Q: How can a small helical binder grip a site made largely of loops, where exposed backbone and charged side chains mingle with small greasy patches? The site belongs to a cupin domain protein from Halogeometricum.

The target sequence: MSDAEPVVKRAESIEYESVGAAEGMSKGVLVDASDGAPNFAIRRFVLEPGASVPKHTNEVEHEQYVLSGQYTVGIEGEEYEVAAGDSLLIPAGAVHWYRNDSEVEGTFLCAVPNGDDEIQVLEE

The starting 78-residue minibinder: NEEEEEELVRELFREFYYLARYIKREKLSEGDAKKVAKEKAKEARKRMKDIGVSKKRAEEHVKELEASLKFHLGNNVQ

Computed backbone of the complex, before any changes:
């Protein structure tokens, strides 16, 4: 029998964890492979007032939807002010960062593809 | 030229991303992790110099690359 059973998680059951070194960013994994989702995960991120996330890159793209607040996203040298209701595509390999200069918490959904098992051999 | 610099910097961010994964996968000690990070930064400086990036800009890039490495290392949910 497939592991792909229906899953409904209540919002209050999601555990949030700090992301990286002290930037005021936290992550809640909503649905991912551990729930039986085979292709991608959905995460919710929180950017506290004053949060600053350094430039970084990922091997896969990120699709994002802003749930609340407003903040700045840098993508490949361009800055974008985003607010609730906006959608973003951060292409695979794109260098990006976030900054919340406002006094209000910013939050967004982020969908990311599963799988980069092949990557474990790149350093050889 | 500016296009070469942009491409190299993008490549370096990718390399530092994988360096973080390597450090975590191999469970390197803090000292060994710092050593490999220092070697990677030295290589990055040389590659930027070889294509004509100024010392000032190269150091700015390295600071950002090191911050990126720390971000990925601290993004440990294990």
């Amino acid at each position: 029998m497939s592991d792909a059973e229906p899953v409904v998680k209540r919002a209050e059951s999601i555990e949030y964890e700090s992301v990286g070194a002290a930037e005021g960013m936290s992550k809640g994994v909503l649905v991912d492979a551990s729930d039986g989702a085979p292709n991608f995960a959905i995460r919710r991120f929180v950017l506290e007032p004053g949060a600053s996330v350094p430039k970084h890159t990922n091997e896969v793209e990120h699709e994002q939807y802003v749930l609340s607040g407003q903040y700045t996203v840098g993508i490949e040298g361009e800055e974008y002010e985003v607010a609730a209701g906006d959608s973003l595509l951060i292409p695979a390999g794109a260098v990006h960062w976030y900054r919340n200069d406002s006094e209000v918490e910013g939050t967004f959904l982020c969908a990311v593809p599963n799988g980069d098992d092949e990557i474990q051999v790149l350093e050889e | 030229n500016e296009e070469e610099e942009e491409e190299l910097v993008r490549e370096l961010f990718r390399e530092f991303y994988y360096l973080a994964r390597y450090i975590k996968r191999e469970k390197l000690s803090e000292g060994d992790a710092k050593k490999v990070a220092k070697e990677k930064a030295k290589e990055a400086r040389k590659r930027m110099k070889d294509i004509g990036v100024s010392k000032k800009r190269a150091e700015e890039h390295v600071k950002e690359l090191e911050a990126s490495l720390k971000f990925h290392l601290g993004n440990n949910v294990q």

A: It must replace water with suitable polar partners while covering those patches. All structures and binding effects here are model predictions, not experimental findings. Each design mutates the current lead, initially the starting binder, and only an improvement replaces it.

Q: Would F13N/E64V be a stronger or a weaker candidate?

A: Much weaker, the model suggests, with no reliable placement. Binder F13 in helix 1 rests against target K55, T57 and V95, while E64 in helix 3 forms a salt bridge with K55. Losing either the ring or the charge could matter.

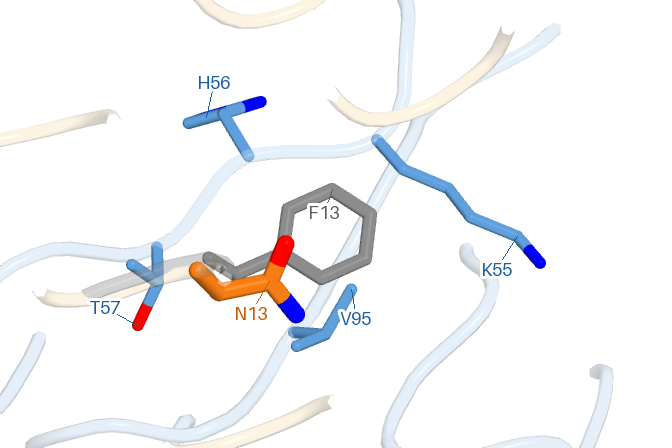
F13N laid onto the earlier pose near target K55, H56, T57 and V95, with the old side chain gray, the new orange and target residues blue. Throughout, dashed lines are the polar contacts of just the one model drawn; the discussion ignores those that don't recur across predictions.

Q: Would one expect R25Y/E64V to bind less well?

A: Yes, far weaker binding is predicted, and the pose is uncertain. Binder R25 only grazes target I119, so the lost K55 salt bridge is the likelier cause, though tyrosine may contribute.

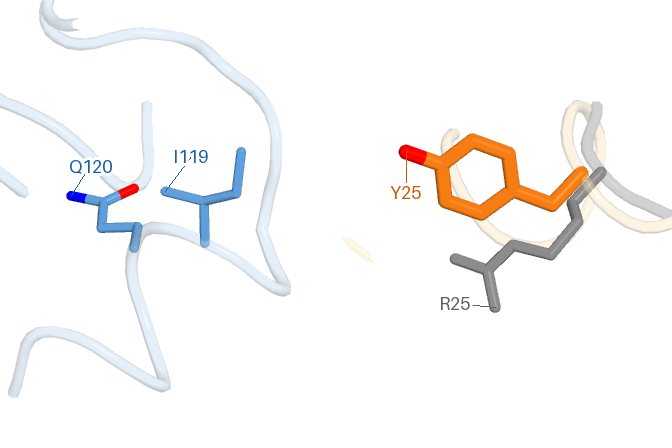
R25Y near target I119 and Q120.

Q: True or false: F13T/R14V binds less tightly.

A: True, by a large predicted margin, with no dependable complex. Threonine offers less surface than the binder's F13 ring, and valine cannot reproduce R14's salt bridge to target E59.

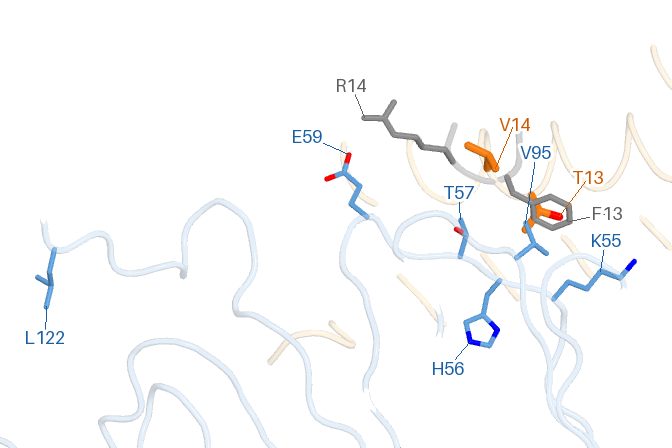
F13T/R14V near target K55, T57, E59 and V95.

Q: Would R10Q/F71D disrupt binding?

A: Yes, severely in the prediction, which settles on no pose. Binder R10 pairs with target E76, and F71 in helix 3 nestles against target V19, V53, P54 and H56. Burying a carboxylate there is probably costly, and glutamine also forfeits the charge pair.

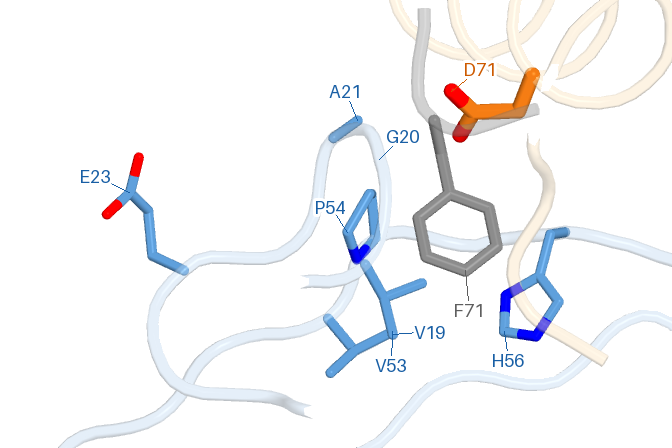
F71D near target V19, V53, P54 and H56.

Q: After F13Q/V77K, is binding more or less avid?

A: Much less avid, the model indicates, without a trustworthy arrangement. The binder's F13 ring goes again, and V77, in the tail loop, touches target E17. Lysine might suit that acid, but nothing suggests it compensates.

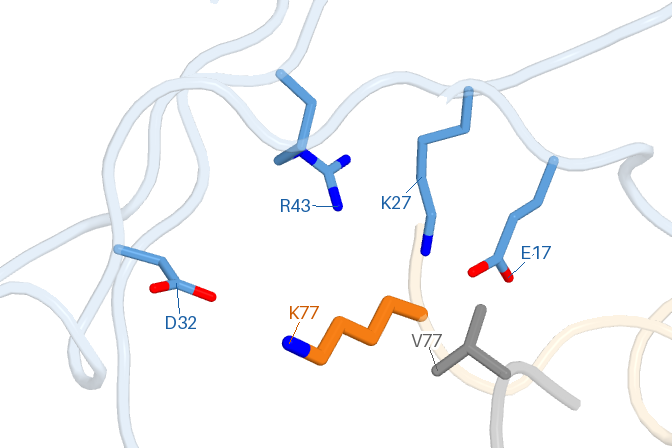
V77K laid onto the earlier pose near target E17, K27, D32 and R43.

Q: Would Y18W/L19Y count as affinity-maturing?

A: No, predicted affinity stays flat. Like tyrosine, binder W18 hydrogen-bonds to target E59 and touches I119, trading L122 for E118. Binder position 19 has no lasting contact either way, and Y17 leaves target T57. The extra bulk apparently buys nothing.

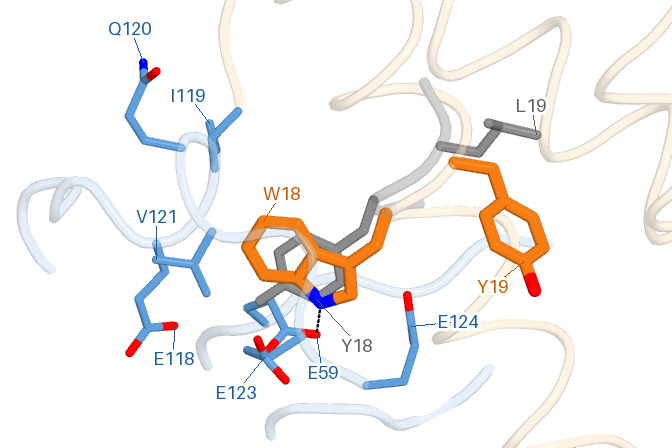
Y18W/L19Y near target E59, E118 and I119.

Q: Is F13Y/E64D a stronger or a weaker candidate?

A: Neither; it is modelled as equivalent. Binder Y13 covers the same target residues as phenylalanine, and D64 still pairs with target K55. Keeping both ring and charge seems sufficient.

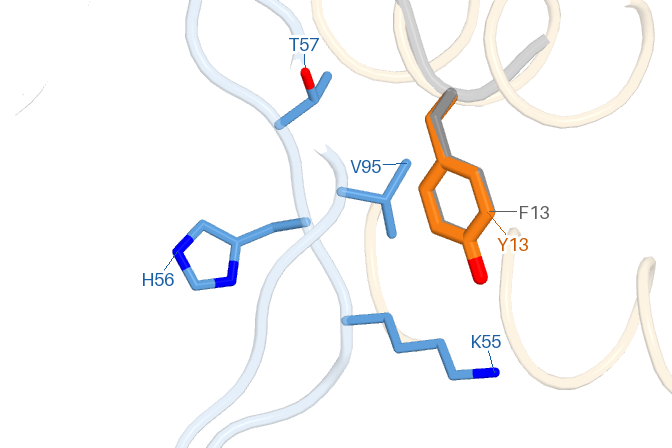
F13Y near target K55, H56, T57 and V95.

Q: Would one expect R10K/F71L to bind less well?

A: No, comparable binding is expected. Binder K10 keeps the salt bridge to target E76. L71 retains target P54 and H56, exchanging V19 and V53 for A21 and A22, so an aliphatic side chain can apparently serve here.

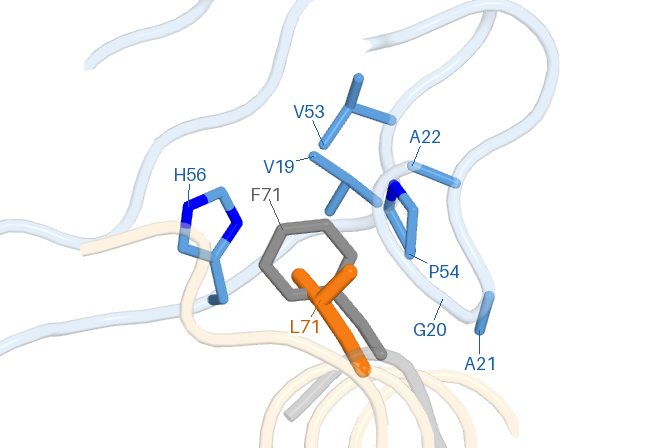
F71L near target V19, A21, A22, V53, P54 and H56.

Q: True or false: F71H/H72K binds less tightly.

A: True; predicted binding falls sharply, and no pose is convincing. Histidine makes binder position 71 more polar, while lysine replaces a ring that touches target H56 and hydrogen-bonds to the T57 backbone. Either could be responsible.

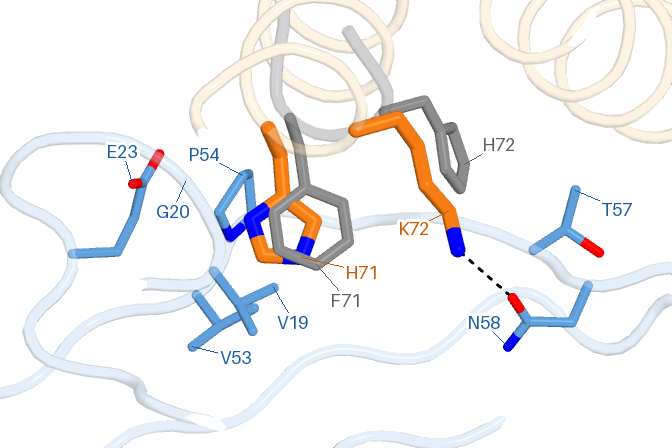
F71H/H72K near target V19, V53, P54 and T57.

Q: Would R10H/A67N disrupt binding?

A: Yes, predicted binding weakens. Binder H10 replaces the salt bridge to target E76 with hydrogen bonds to E76 and the G93 backbone. N67 presses on target P54, which alanine only brushes. Mostly neutral histidine may be a poorer partner for the acid, though asparagine could share the blame.

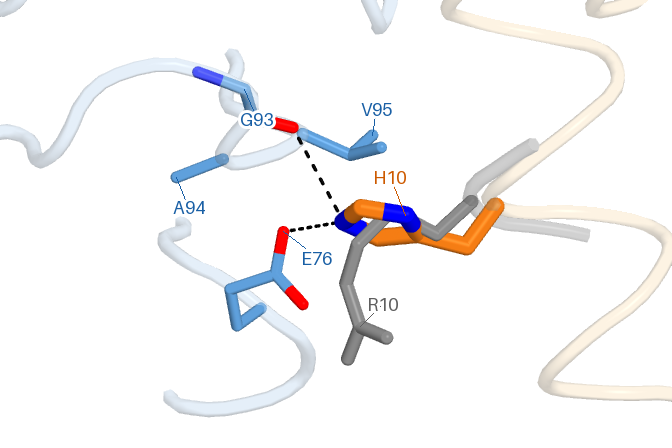
R10H near target E76, G93 and V95.

Q: After G74A/V77N, is binding more or less avid?

A: Far more avid, the model predicts, and this becomes the current lead. Binder A74, in helix 3, leans on target G20 in place of glycine's backbone hydrogen bond. N77 makes a backbone hydrogen bond with target K27, where valine touched E17. The pose shifts: binder R21 takes over target E59 from R14, and F71 reaches target A21. Alanine may also steady the helix, but neither mutation can be credited alone.

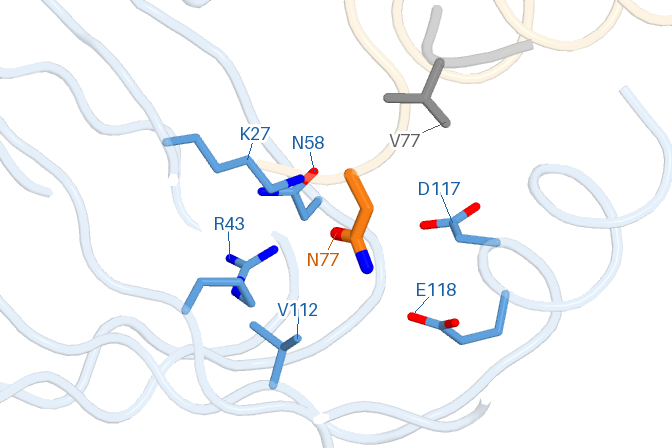
V77N, with the old binder laid onto the new pose, near target K27, R43, N58 and V112.

Q: Would K24L/F71A count as affinity-maturing?

A: No, predicted affinity erodes badly, leaving the placement unresolved. Binder K24 has no persistent target contact, so suspicion falls on F71A, whose methyl group cannot cover the patch the ring occupies.

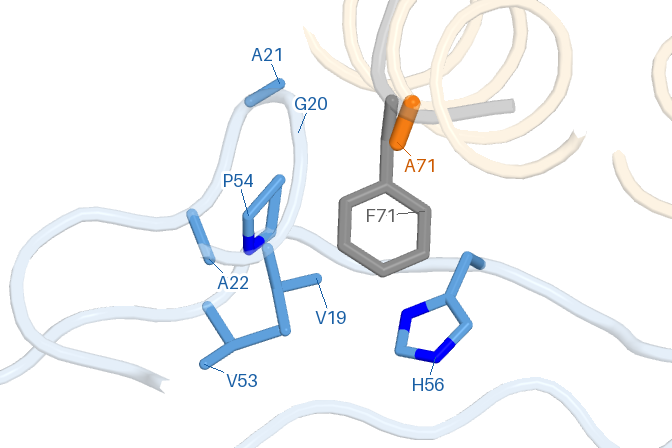
F71A near target V19, A21, A22, V53, P54 and H56.

Q: Is Y18F/R21K a stronger or a weaker candidate?

A: Stronger, by the prediction, and it becomes the current lead. Binder F18 lies against target E59 instead of hydrogen-bonding to it. K21 gives up arginine's salt bridge to E59, which binder R14 regains. That pairing may suit helix 1 better, but the contacts do not clearly explain the gain.

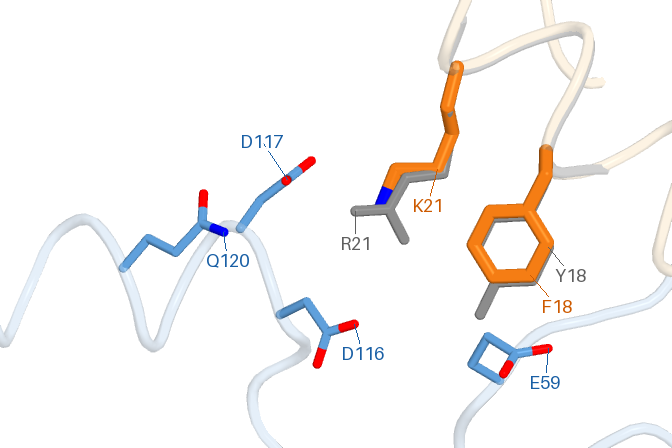
Y18F/R21K near target E59, D116, D117 and Q120.

Q: Would one expect F18Y/F71H to bind less well?

A: Yes, much weaker binding is predicted. Binder Y18 recovers its hydrogen bond to target E59. H71 keeps H56 but abandons the target's nonpolar patch to hydrogen-bond with E23, while binder A74 and N75 lose target G20. Since earlier leads tolerate Y18, histidine is the likelier culprit.

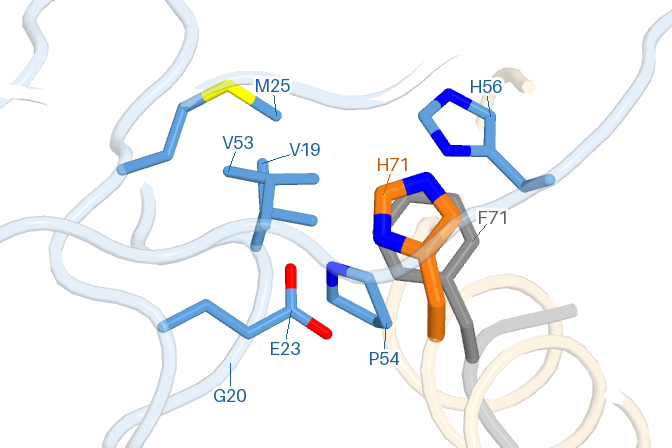
F71H near target V19, G20, E23, V53, P54 and H56.

Q: True or false: E64D/N77P binds less tightly.

A: False; it is predicted to bind more tightly and becomes the current lead. Binder D64 keeps the salt bridge to target K55. Position 77 switches its backbone hydrogen bonding from target K27 and R43 to N58, and binder Q78 now engages target K27, V112 and P113. Proline may fix the tail in a useful shape, though its effect is not isolated.

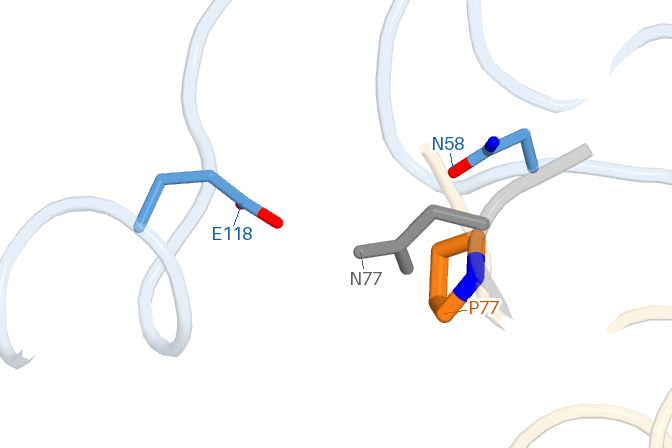
N77P near target N58 and E118.

Q: Would D64A/F71M disrupt binding?

A: Yes, heavily, according to the model. Binder M71 touches the same target residues as phenylalanine, but A64 loses the salt bridge and scarcely reaches target K55. Binder S68 and P77 also lose hydrogen bonds. The missing charge is a plausible cause, although flexible methionine may fit less snugly.

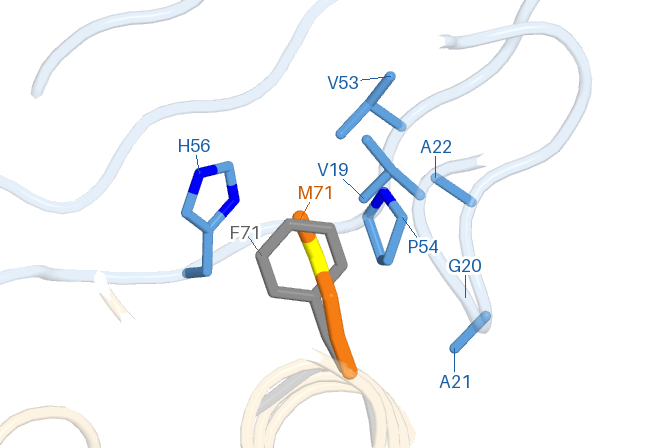
F71M near target V19, A21, V53, P54 and H56.

Q: After D64A/S68P, is binding more or less avid?

A: Far less avid in the prediction, with no credible docking. The binder loses its charge pair with target K55 and the serine that hydrogen-bonds to K55's backbone. Proline probably distorts helix 3 as well.

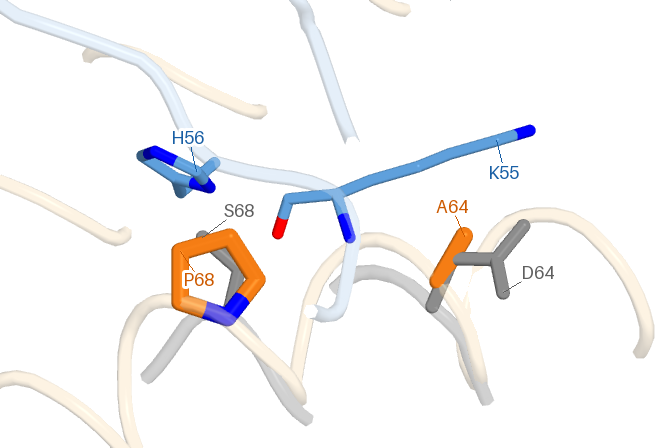
D64A/S68P laid onto the earlier pose near target K55 and H56.

Q: Which design comes out best overall?

A: The one carrying Y18F/R21K/E64D/G74A/V77P. It is predicted to bind far better than the starting binder, through a confidently modelled interface.

Its sequence: NEEEEEELVRELFREFYFLAKYIKREKLSEGDAKKVAKEKAKEARKRMKDIGVSKKRAEEHVKDLEASLKFHLANNPQ

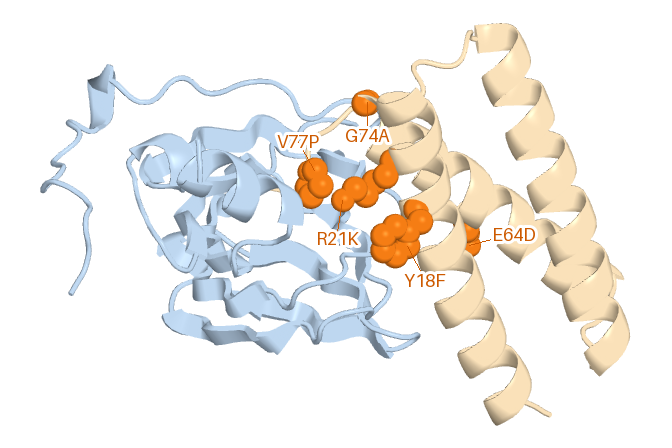
The final complex, with the target pale blue, the binder pale orange and side chains that differ from the start as orange spheres.

Q: What does this target want from a binder?

A: The predictions favor two hydrophobic anchors: an aromatic at binder position 13, against target K55, T57 and V95, and phenylalanine or leucine at 71, beside target P54 and H56. Around them they favor matched charges, with arginine or lysine at 10 for target E76, arginine at 14 for E59, and an acid at 64 for K55.

Binder Y17 and F18 add aromatic contact around target E59, while S68 and H72 hydrogen-bond to the target backbone. A74 sits against target G20, and the P77 and Q78 tail reaches target N58, K27 and R43.

Because mutations come in pairs, individual effects remain inferences. Even so, the predictions argue against small or polar replacements for either anchor, uncharged residues at 64, and proline within helix 3.